User: The target is phosphoribosyl-AMP cyclohydrolase.

Target sequence: MLKVDRSLLNKIDFEKGNGLIPVVTQDVNTKKVLMVAYVNKEALEKTLETGFAHYYSRSRKELWKKGETSGHVQKVVNVYIDCDEDTLLYEVEQTGVACHTGEYSCFFRKLAEREDE

Starting minibinder: QNFYDEEDDRKREIVIQLFEQVLARLKGRSPALYREIKMRMLYFLDEPDADPVTALESMIRLIREAAASGGLSAAHQ

Here is the predicted structure of the unmutated complex.
Amino acid sequence: MLKVDRSLLNKIDFEKGNGLIPVVTQDVNTKKVLMVAYVNKEALEKTLETGFAHYYSRSRKELWKKGETSGHVQKVVNVYIDCDEDTLLYEVEQTGVACHTGEYSCFFRKLAEREDE
Amino acid sequence: QNFYDEEDDRKREIVIQLFEQVLARLKGRSPALYREIKMRMLYFLDEPDADPVTALESMIRLIREAAASGGLSAAHQ
């Protein structure tokens, strides 16, 4: 189970984002950034309690477990809080793919790339 | 707001119905393609915020790729 530092947990700044914190989710093995989503307090607590990533849908105003239907769950290994205490990093063991398009990561389209100088 | 939620819900339901129609036509005929499209539907069902148009396009791409490559979509277990 996840061991939680309660003093850090209490520092998370949910106020800045109207109760929501952005979460960057990264594969713990490949270090690939998989997705970005949001959590409220309930979604974070459910994640810490179960060990599996839960997020909050702003459009549906509901908590959701990643991979609940497909089986492509995200087993949380580490949770980091950023320097300003307003963003989280989930390091996860990803089952299957993370993107609903079937891509391993949601970040698969390259908008820009540095050319040789 | 409820207006945007209702429109998005309608698009979502239409896309789910389209997935189901495609799966029904593939049943028993193209096992690898069936499985790939089924997984795309399940990924979409997992994510309430997933864009229905993007999900539909991912299904269409699988069908086009299978047609062009003669069933290249070998599924991994």

Every structure and binding effect discussed here is computed, not measured.

Does D51T/A55H give this binder better predicted affinity than the starting sequence has?

Advisor: No, much poorer predicted affinity. The binder's Asp51, in a loop, and Ala55, in helix 3, only graze the target's His100, and the mutant cannot be placed reliably on the target. Such light contacts do not explain so large a loss. The starting design remains the parent sequence, on which the next mutant is built.

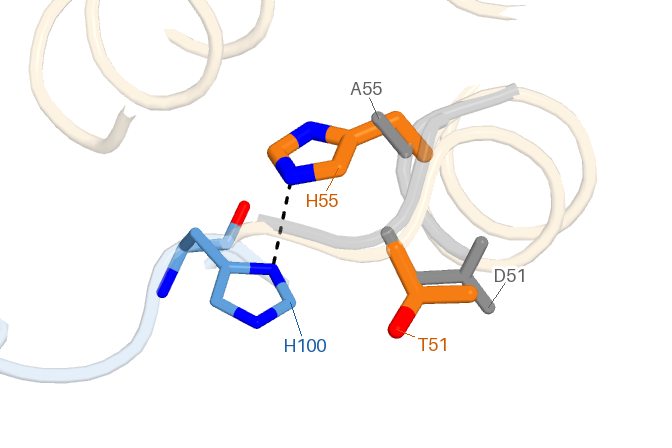
D51T/A55H near the target's His100, with old side chains in gray, new ones in orange and target residues in blue. Each close-up shows one of several predicted models, with close polar atoms joined by dashes; the discussion ignores those that don't recur across predictions.

User: What is the expected affinity change for the D5E/S30A mutant?

Advisor: None to speak of. The binder's loop residue Asp5 brushes the target's Ser59, whereas the longer Glu5 forms a salt bridge with the target's Lys61, to no apparent benefit. Binder position 30, also in a loop, has no lasting contact before or after. Neither mutation is kept.

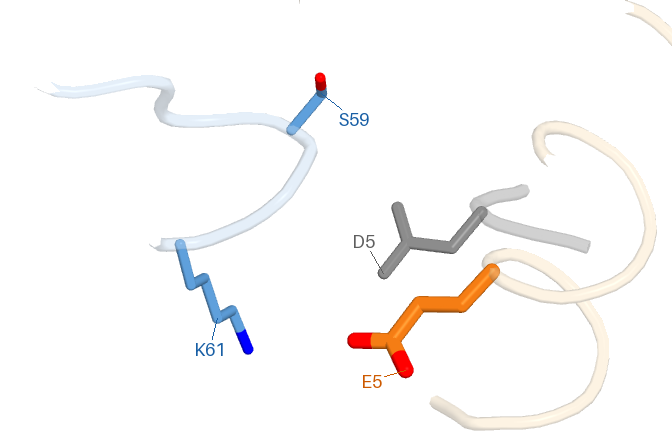
D5E beside the target's Ser59 and Lys61.

User: Is F44M/A50P likely to strengthen binding?

Advisor: No, it probably weakens it greatly. In the parent sequence, loop residue Ala50 rests against the target's His100, which Phe44 in helix 2 just reaches. The mutant has no dependable binding mode and is dropped. Proline restricts the backbone and might distort the loop, though its effect cannot be separated from that of F44M.

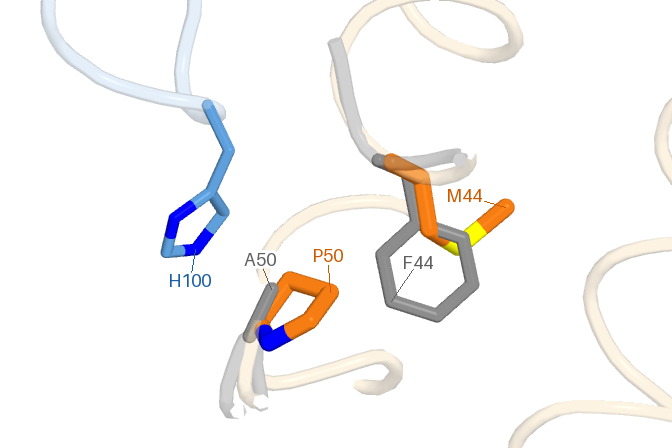
F44M/A50P around the target's His100.

User: Does R12W/Q17A give better predicted affinity than the parent sequence has?

Advisor: No, far poorer predicted affinity, so the parent sequence stays. In the binder's helix 1, Arg12 lies near the target's similarly charged Arg60, while Gln17 makes no consistent contact. Removing a repulsion would ordinarily help, yet the mutant's placement is uncertain, and the old contacts do not say why.

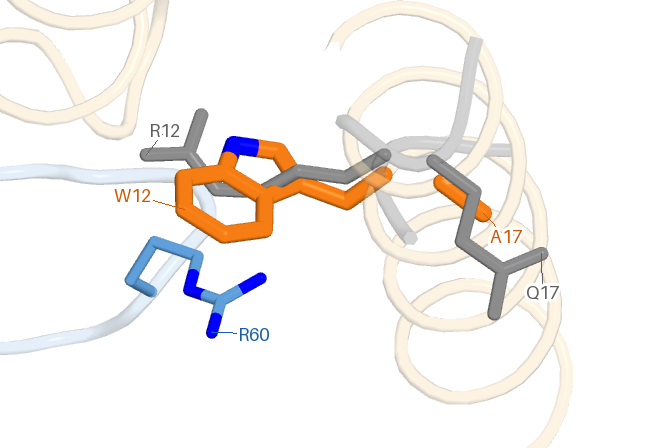
R12W/Q17A with the target's Arg60.

User: What affinity change is expected for D8E/A50L?

Advisor: Essentially none. Binder position 8, in helix 1, stays out of contact, and Leu50 lies against the target's His100 as alanine does. Elsewhere, the binder's Arg40 and Tyr43 lose their packing with the target's Gly102, as does its Glu47 with His100. Position 50 seems to tolerate a larger side chain, but the pair is not adopted.

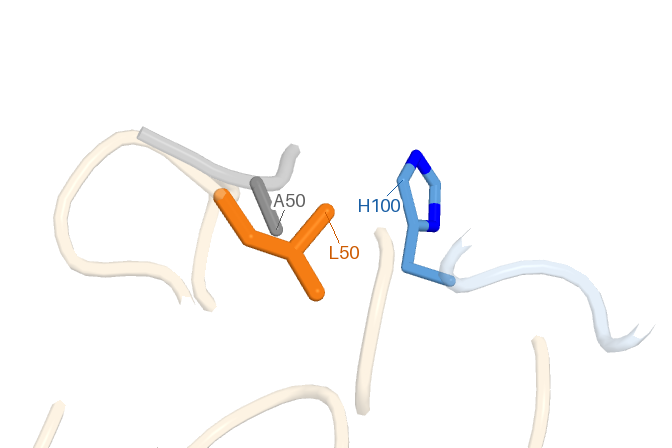
A50L next to the target's His100.

User: Is P48Q/D49N likely to tighten binding?

Advisor: No, it probably loosens it severely. In the binder's loop between helices 2 and 3, Pro48 nestles against the target's Ser57, Arg60 and Trp64, and Asp49 hydrogen-bonds to the target's Ser57 and Ser59. The mutant yields no convincing complex and is set aside. Losing the rigid ring, the charged hydrogen-bond acceptor or both could be responsible.

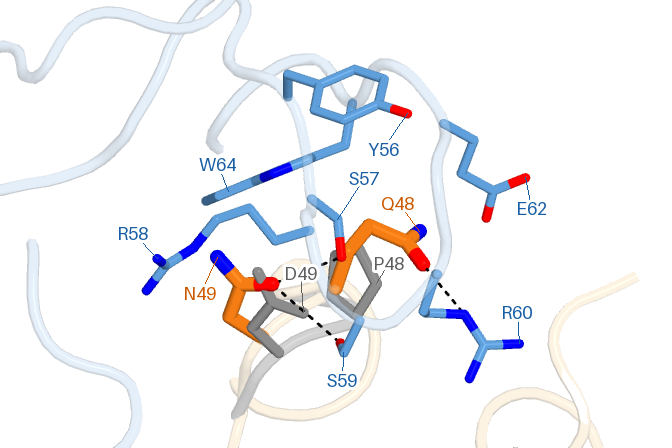
P48Q/D49N with the target's Ser57, Ser59, Arg60 and Trp64.

User: Does F44Q/A55Q improve on the computed affinity of the parent sequence?

Advisor: No, computed affinity is poorer, and neither mutation carries forward. Both original binder residues only skim the target's His100, and the glutamines' contacts cannot be assigned with confidence. Replacing two nonpolar helix residues with polar ones may disturb the binder's own packing, but that is conjecture.

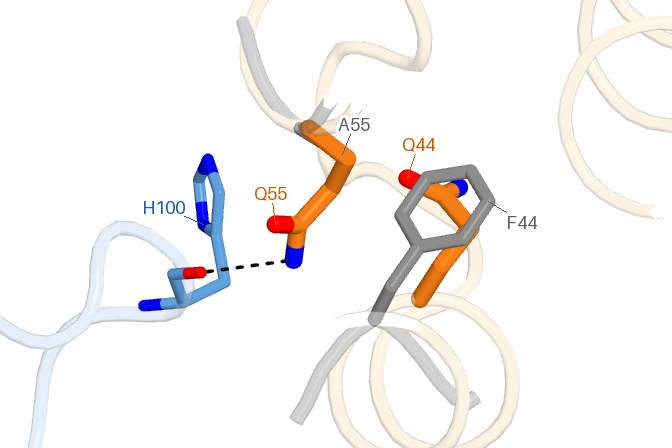
F44Q/A55Q near the target's His100.

User: What is the expected affinity change for D46K/R61Y?

Advisor: A large decrease. The binder's Asp46, in helix 2, hydrogen-bonds to the target's backbone at Glu68, Thr69 and Ser70, and to the latter two side chains. Arg61, in the binder's helix 3, has no stable contact. The mutant has no well-defined placement and is discarded. A carboxylate suits this cluster of backbone amides and hydroxyls, whereas lysine cannot accept their hydrogen bonds, making D46K the likelier cause.

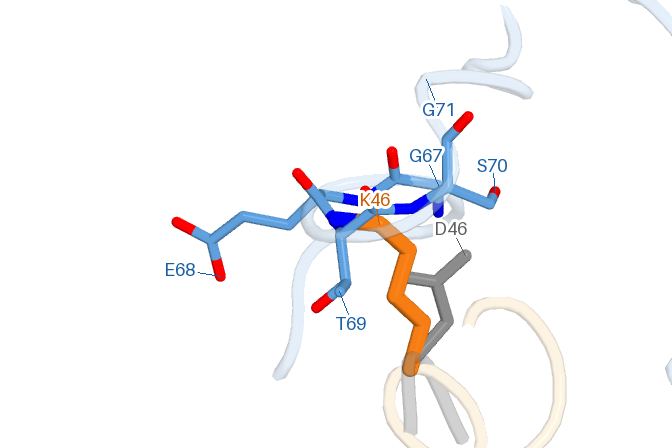
D46K overlaid on the parent sequence's pose, beside target residues Gly67 to Gly71.

User: Is R12E/Y43S likely to strengthen binding?

Advisor: No, it is probably neutral. The binder's Glu12 turns the repulsion with the target's Arg60 into a salt bridge. In helix 2, Tyr43 lies across the target's Ser70, His72, Val97, His100 and Gly102, while Ser43 retains only His100, and the binder's Met39 gains contact with Ser70. Gains and losses may cancel, or the aromatic ring may contribute little. The parent sequence is unchanged.

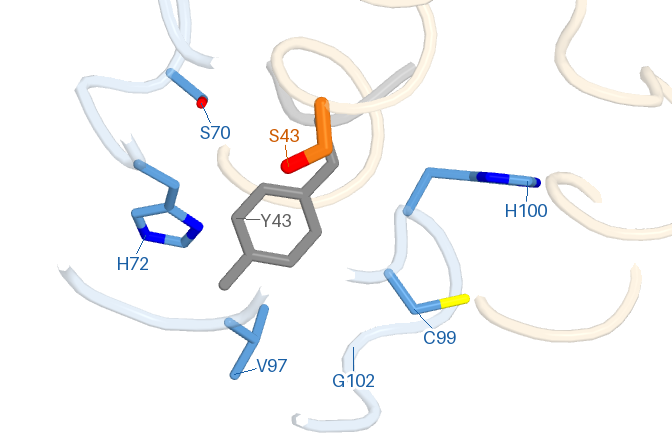
Y43S among the target's Ser70, His72, Val97, His100 and Gly102.

User: Does D49N/R61S give better modelled affinity than the parent sequence has?

Advisor: No, poorer modelled affinity, so it is not kept. How the mutant sits on the target is unclear. Since the binder's Arg61 has no regular partner there, suspicion falls on its Asp49. Asparagine is similar in shape but neutral, and may accept weaker hydrogen bonds from the target's Ser57 and Ser59.

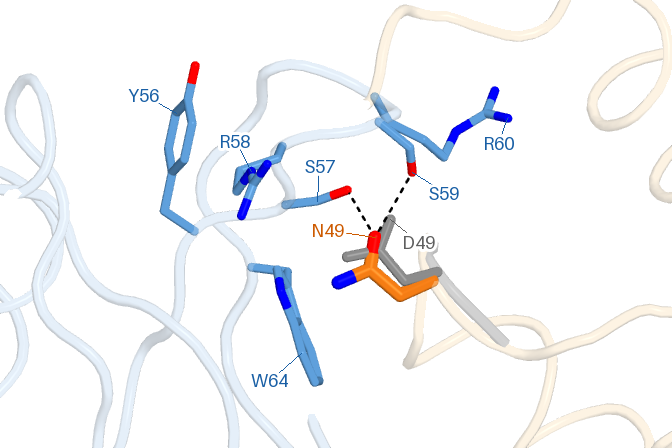
D49N beside target residues Tyr56 to Arg60 and Trp64.

User: How is affinity expected to change with R12E/D51T?

Advisor: It is expected to decrease, and the parent sequence stands. No trustworthy complex emerges, so a salt bridge from the binder's Glu12 to the target's Arg60 cannot be confirmed here. Both mutants carrying D51T fare badly, hinting that the binder's Asp51 supports the loop's shape despite its faint contact with the target's His100.

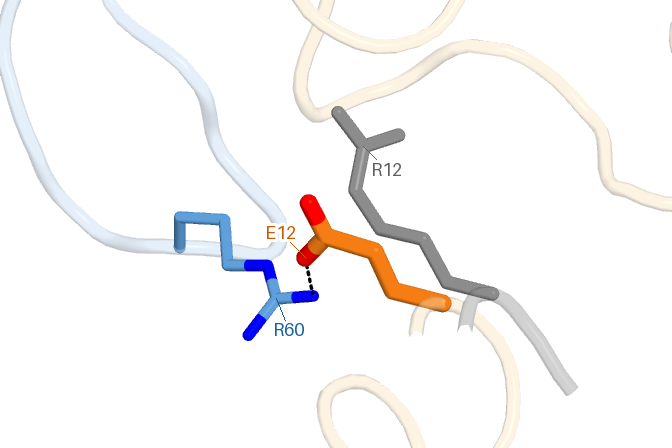
R12E near the target's Arg60.

User: Is D46M/P48Q likely to make binding stronger?

Advisor: No, it probably makes it much weaker. The binder gives up both the carboxylate that holds the target's Glu68 to Ser70 and the proline ring that meets the target's Trp64. Methionine is a poor substitute in a polar network, though either mutation could account for the loss. The mutant lacks a credible bound position and is dropped.

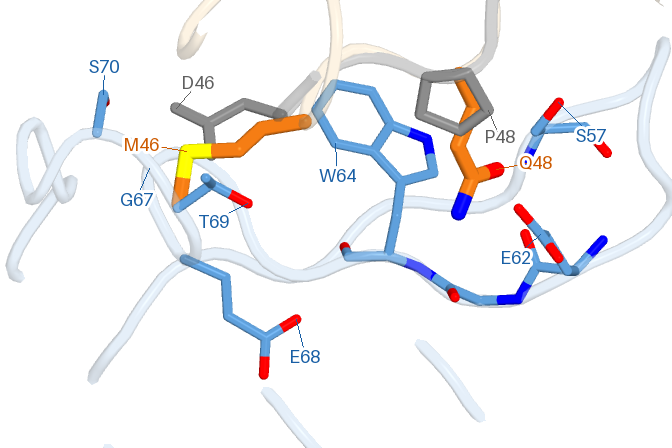
D46M/P48Q overlaid on the parent sequence's pose, with the target's Ser57, Trp64 and Gly67 to Ser70.

User: What is the expected affinity change for L42F/D49V?

Advisor: A steep decrease, so the parent sequence is retained. The binder's Leu42, in helix 2, leans on the target's Thr69 and Ser70, where phenylalanine might be too bulky. Valine at binder position 49 has no side-chain acceptor for the target's Ser57 and Ser59. Both explanations are inferences, since the mutant's contacts are unresolved.

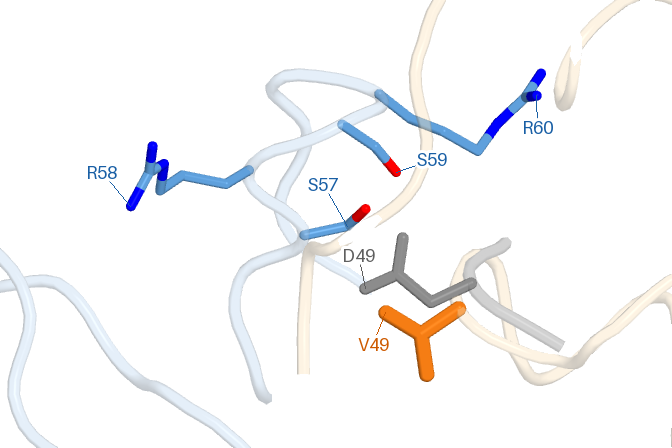
D49V alongside target residues Ser57 to Arg60.

User: Is D8K/D49Q likely to strengthen binding?

Advisor: No, it probably weakens it, and it is left behind. The binder's Asp8 has no persistent target contact, and the mutant settles into no clear arrangement. Glutamine at binder position 49 can still hydrogen-bond, but its extra length and missing charge may suit the target's Ser57 and Ser59 less well.

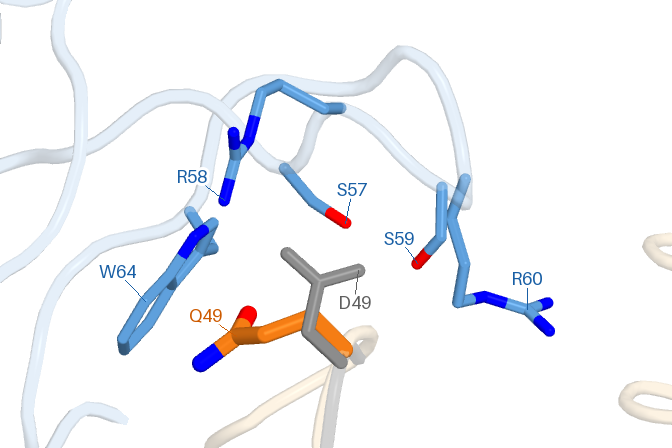
D49Q with target residues Ser57 to Arg60 and Trp64.

User: Does L45K/E47L give better predicted affinity than the parent sequence has?

Advisor: No, poorer predicted affinity. The binder's Leu45, in helix 2, touches the target's Thr69, while its loop residue Glu47 lies against the target's Trp64 and His100 and pairs with Lys66. Leucine cannot form that salt bridge, and the pair makes the binder more positive near a basic surface. Either might hurt, but the mutant cannot be positioned with confidence. It is not kept.

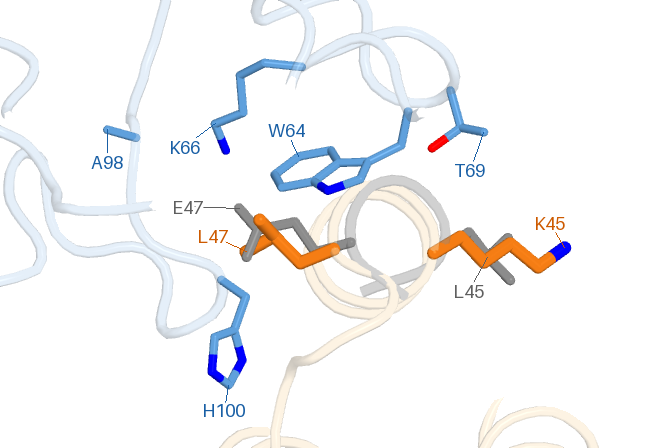
L45K/E47L near the target's Trp64, Lys66, Thr69 and His100.

User: Does L42A/Y43N raise the computed affinity above that of the parent sequence?

Advisor: Yes, computed affinity is far better. The binder's Ala42 still meets the target's Thr69 and Ser70. Asn43 replaces tyrosine's broad packing with hydrogen bonds to the target's Ser70 and His72, while staying against His100. The binder's Met39 gains contact with Ser70, and its Glu47 loses contact with His100. Smaller side chains with well-placed polar groups may fit these target loops better, although neither mutation is tested alone. This mutant becomes the parent sequence.

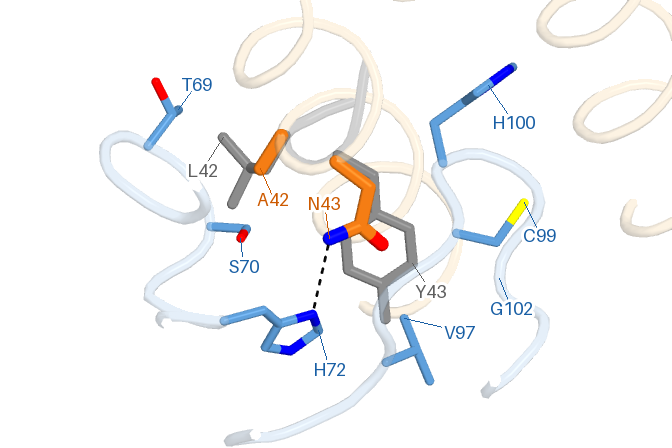
L42A/Y43N with the target's Thr69, Ser70, His72 and His100.

User: What affinity change is expected for D49S/S58Q?

Advisor: A large decrease. In the parent sequence, Asp49 hydrogen-bonds to the target's Ser57 and Ser59 and to its backbone at Arg58 and Ser59. The binder's Ser58, in helix 3, sits against the target's Thr101. Serine at 49 may be too short to span that network, and glutamine at 58 may crowd its site, but there is no reliable mutant complex to check. Neither mutation is adopted.

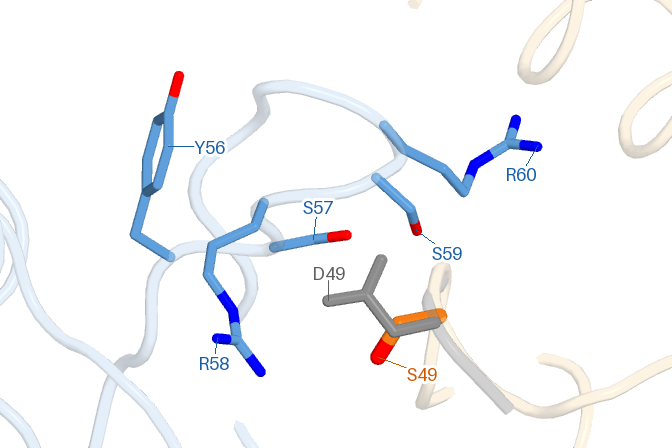
D49S beside target residues Tyr56 to Arg60.

User: Is E7S/E47N likely to strengthen binding?

Advisor: Yes, likely. Binder position 7, in a loop, has no sustained contact either way. Asn47 stays against the target's Trp64 but gives up the salt bridge to the target's Lys66, which now pairs with the binder's Asp46 and hydrogen-bonds to its Asn43. The binder's Phe44 also settles against the target's His100. In exchange, the target's Ser70 loses its hydrogen bond to Asn43 and its packing with Met39, and the target's Gly102 loses Arg40. Freeing Lys66 for new partners plausibly explains the gain, though E47N is not isolated. Both mutations are kept.

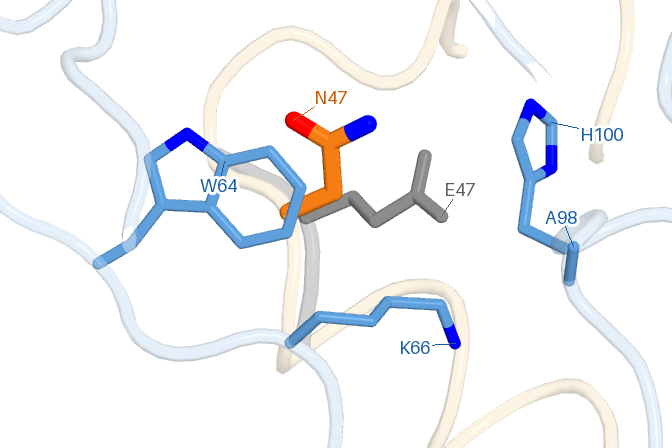
E47N among the target's Trp64, Lys66, Ala98 and His100.

User: Which design comes out best overall?

Advisor: The one carrying E7S/L42A/Y43N/E47N. It is predicted to bind far better than the starting design, with a confidently modelled interface.

Final sequence: QNFYDESDDRKREIVIQLFEQVLARLKGRSPALYREIKMRMANFLDNPDADPVTALESMIRLIREAAASGGLSAAHQ

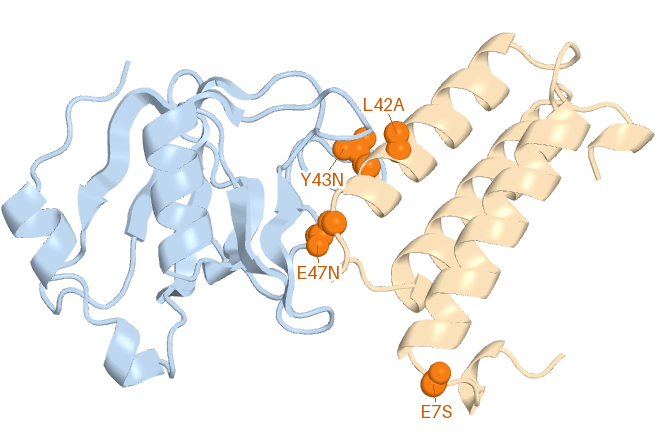
The whole final complex, with the target in pale blue, the binder in pale orange and the E7S/L42A/Y43N/E47N side chains as orange spheres.

User: What does this target want from a binder?

Advisor: The predictions favor a largely polar interface built on the end of the binder's helix 2 and the following loop. Two aspartates appear to anchor it: Asp46 engages the target's Lys66 and its Gly67 to Ser70 loop, and Asp49 engages the target's Ser57 to Ser59. Between them, the binder's Pro48 offers a rigid ring to the target's Trp64.

Around those anchors, the predictions favor a small alanine at binder position 42 together with a hydrogen-bonding asparagine at 43, and a short, neutral, polar asparagine at 47. The binder's Phe44, Ala50 and Thr54 pack around the target's His100, its Met39 covers the target's His72 and Val97, and its Asp9 pairs with the target's Arg60.

They disfavor mutants that replace the binder's Asp46, Pro48, Asp49 or Asp51, alter Phe44 or Ala55, or put proline at 50, and new salt bridges from positions 5 or 12 bring no evident gain. Because every mutant carries two mutations, these preferences for individual positions remain inferences.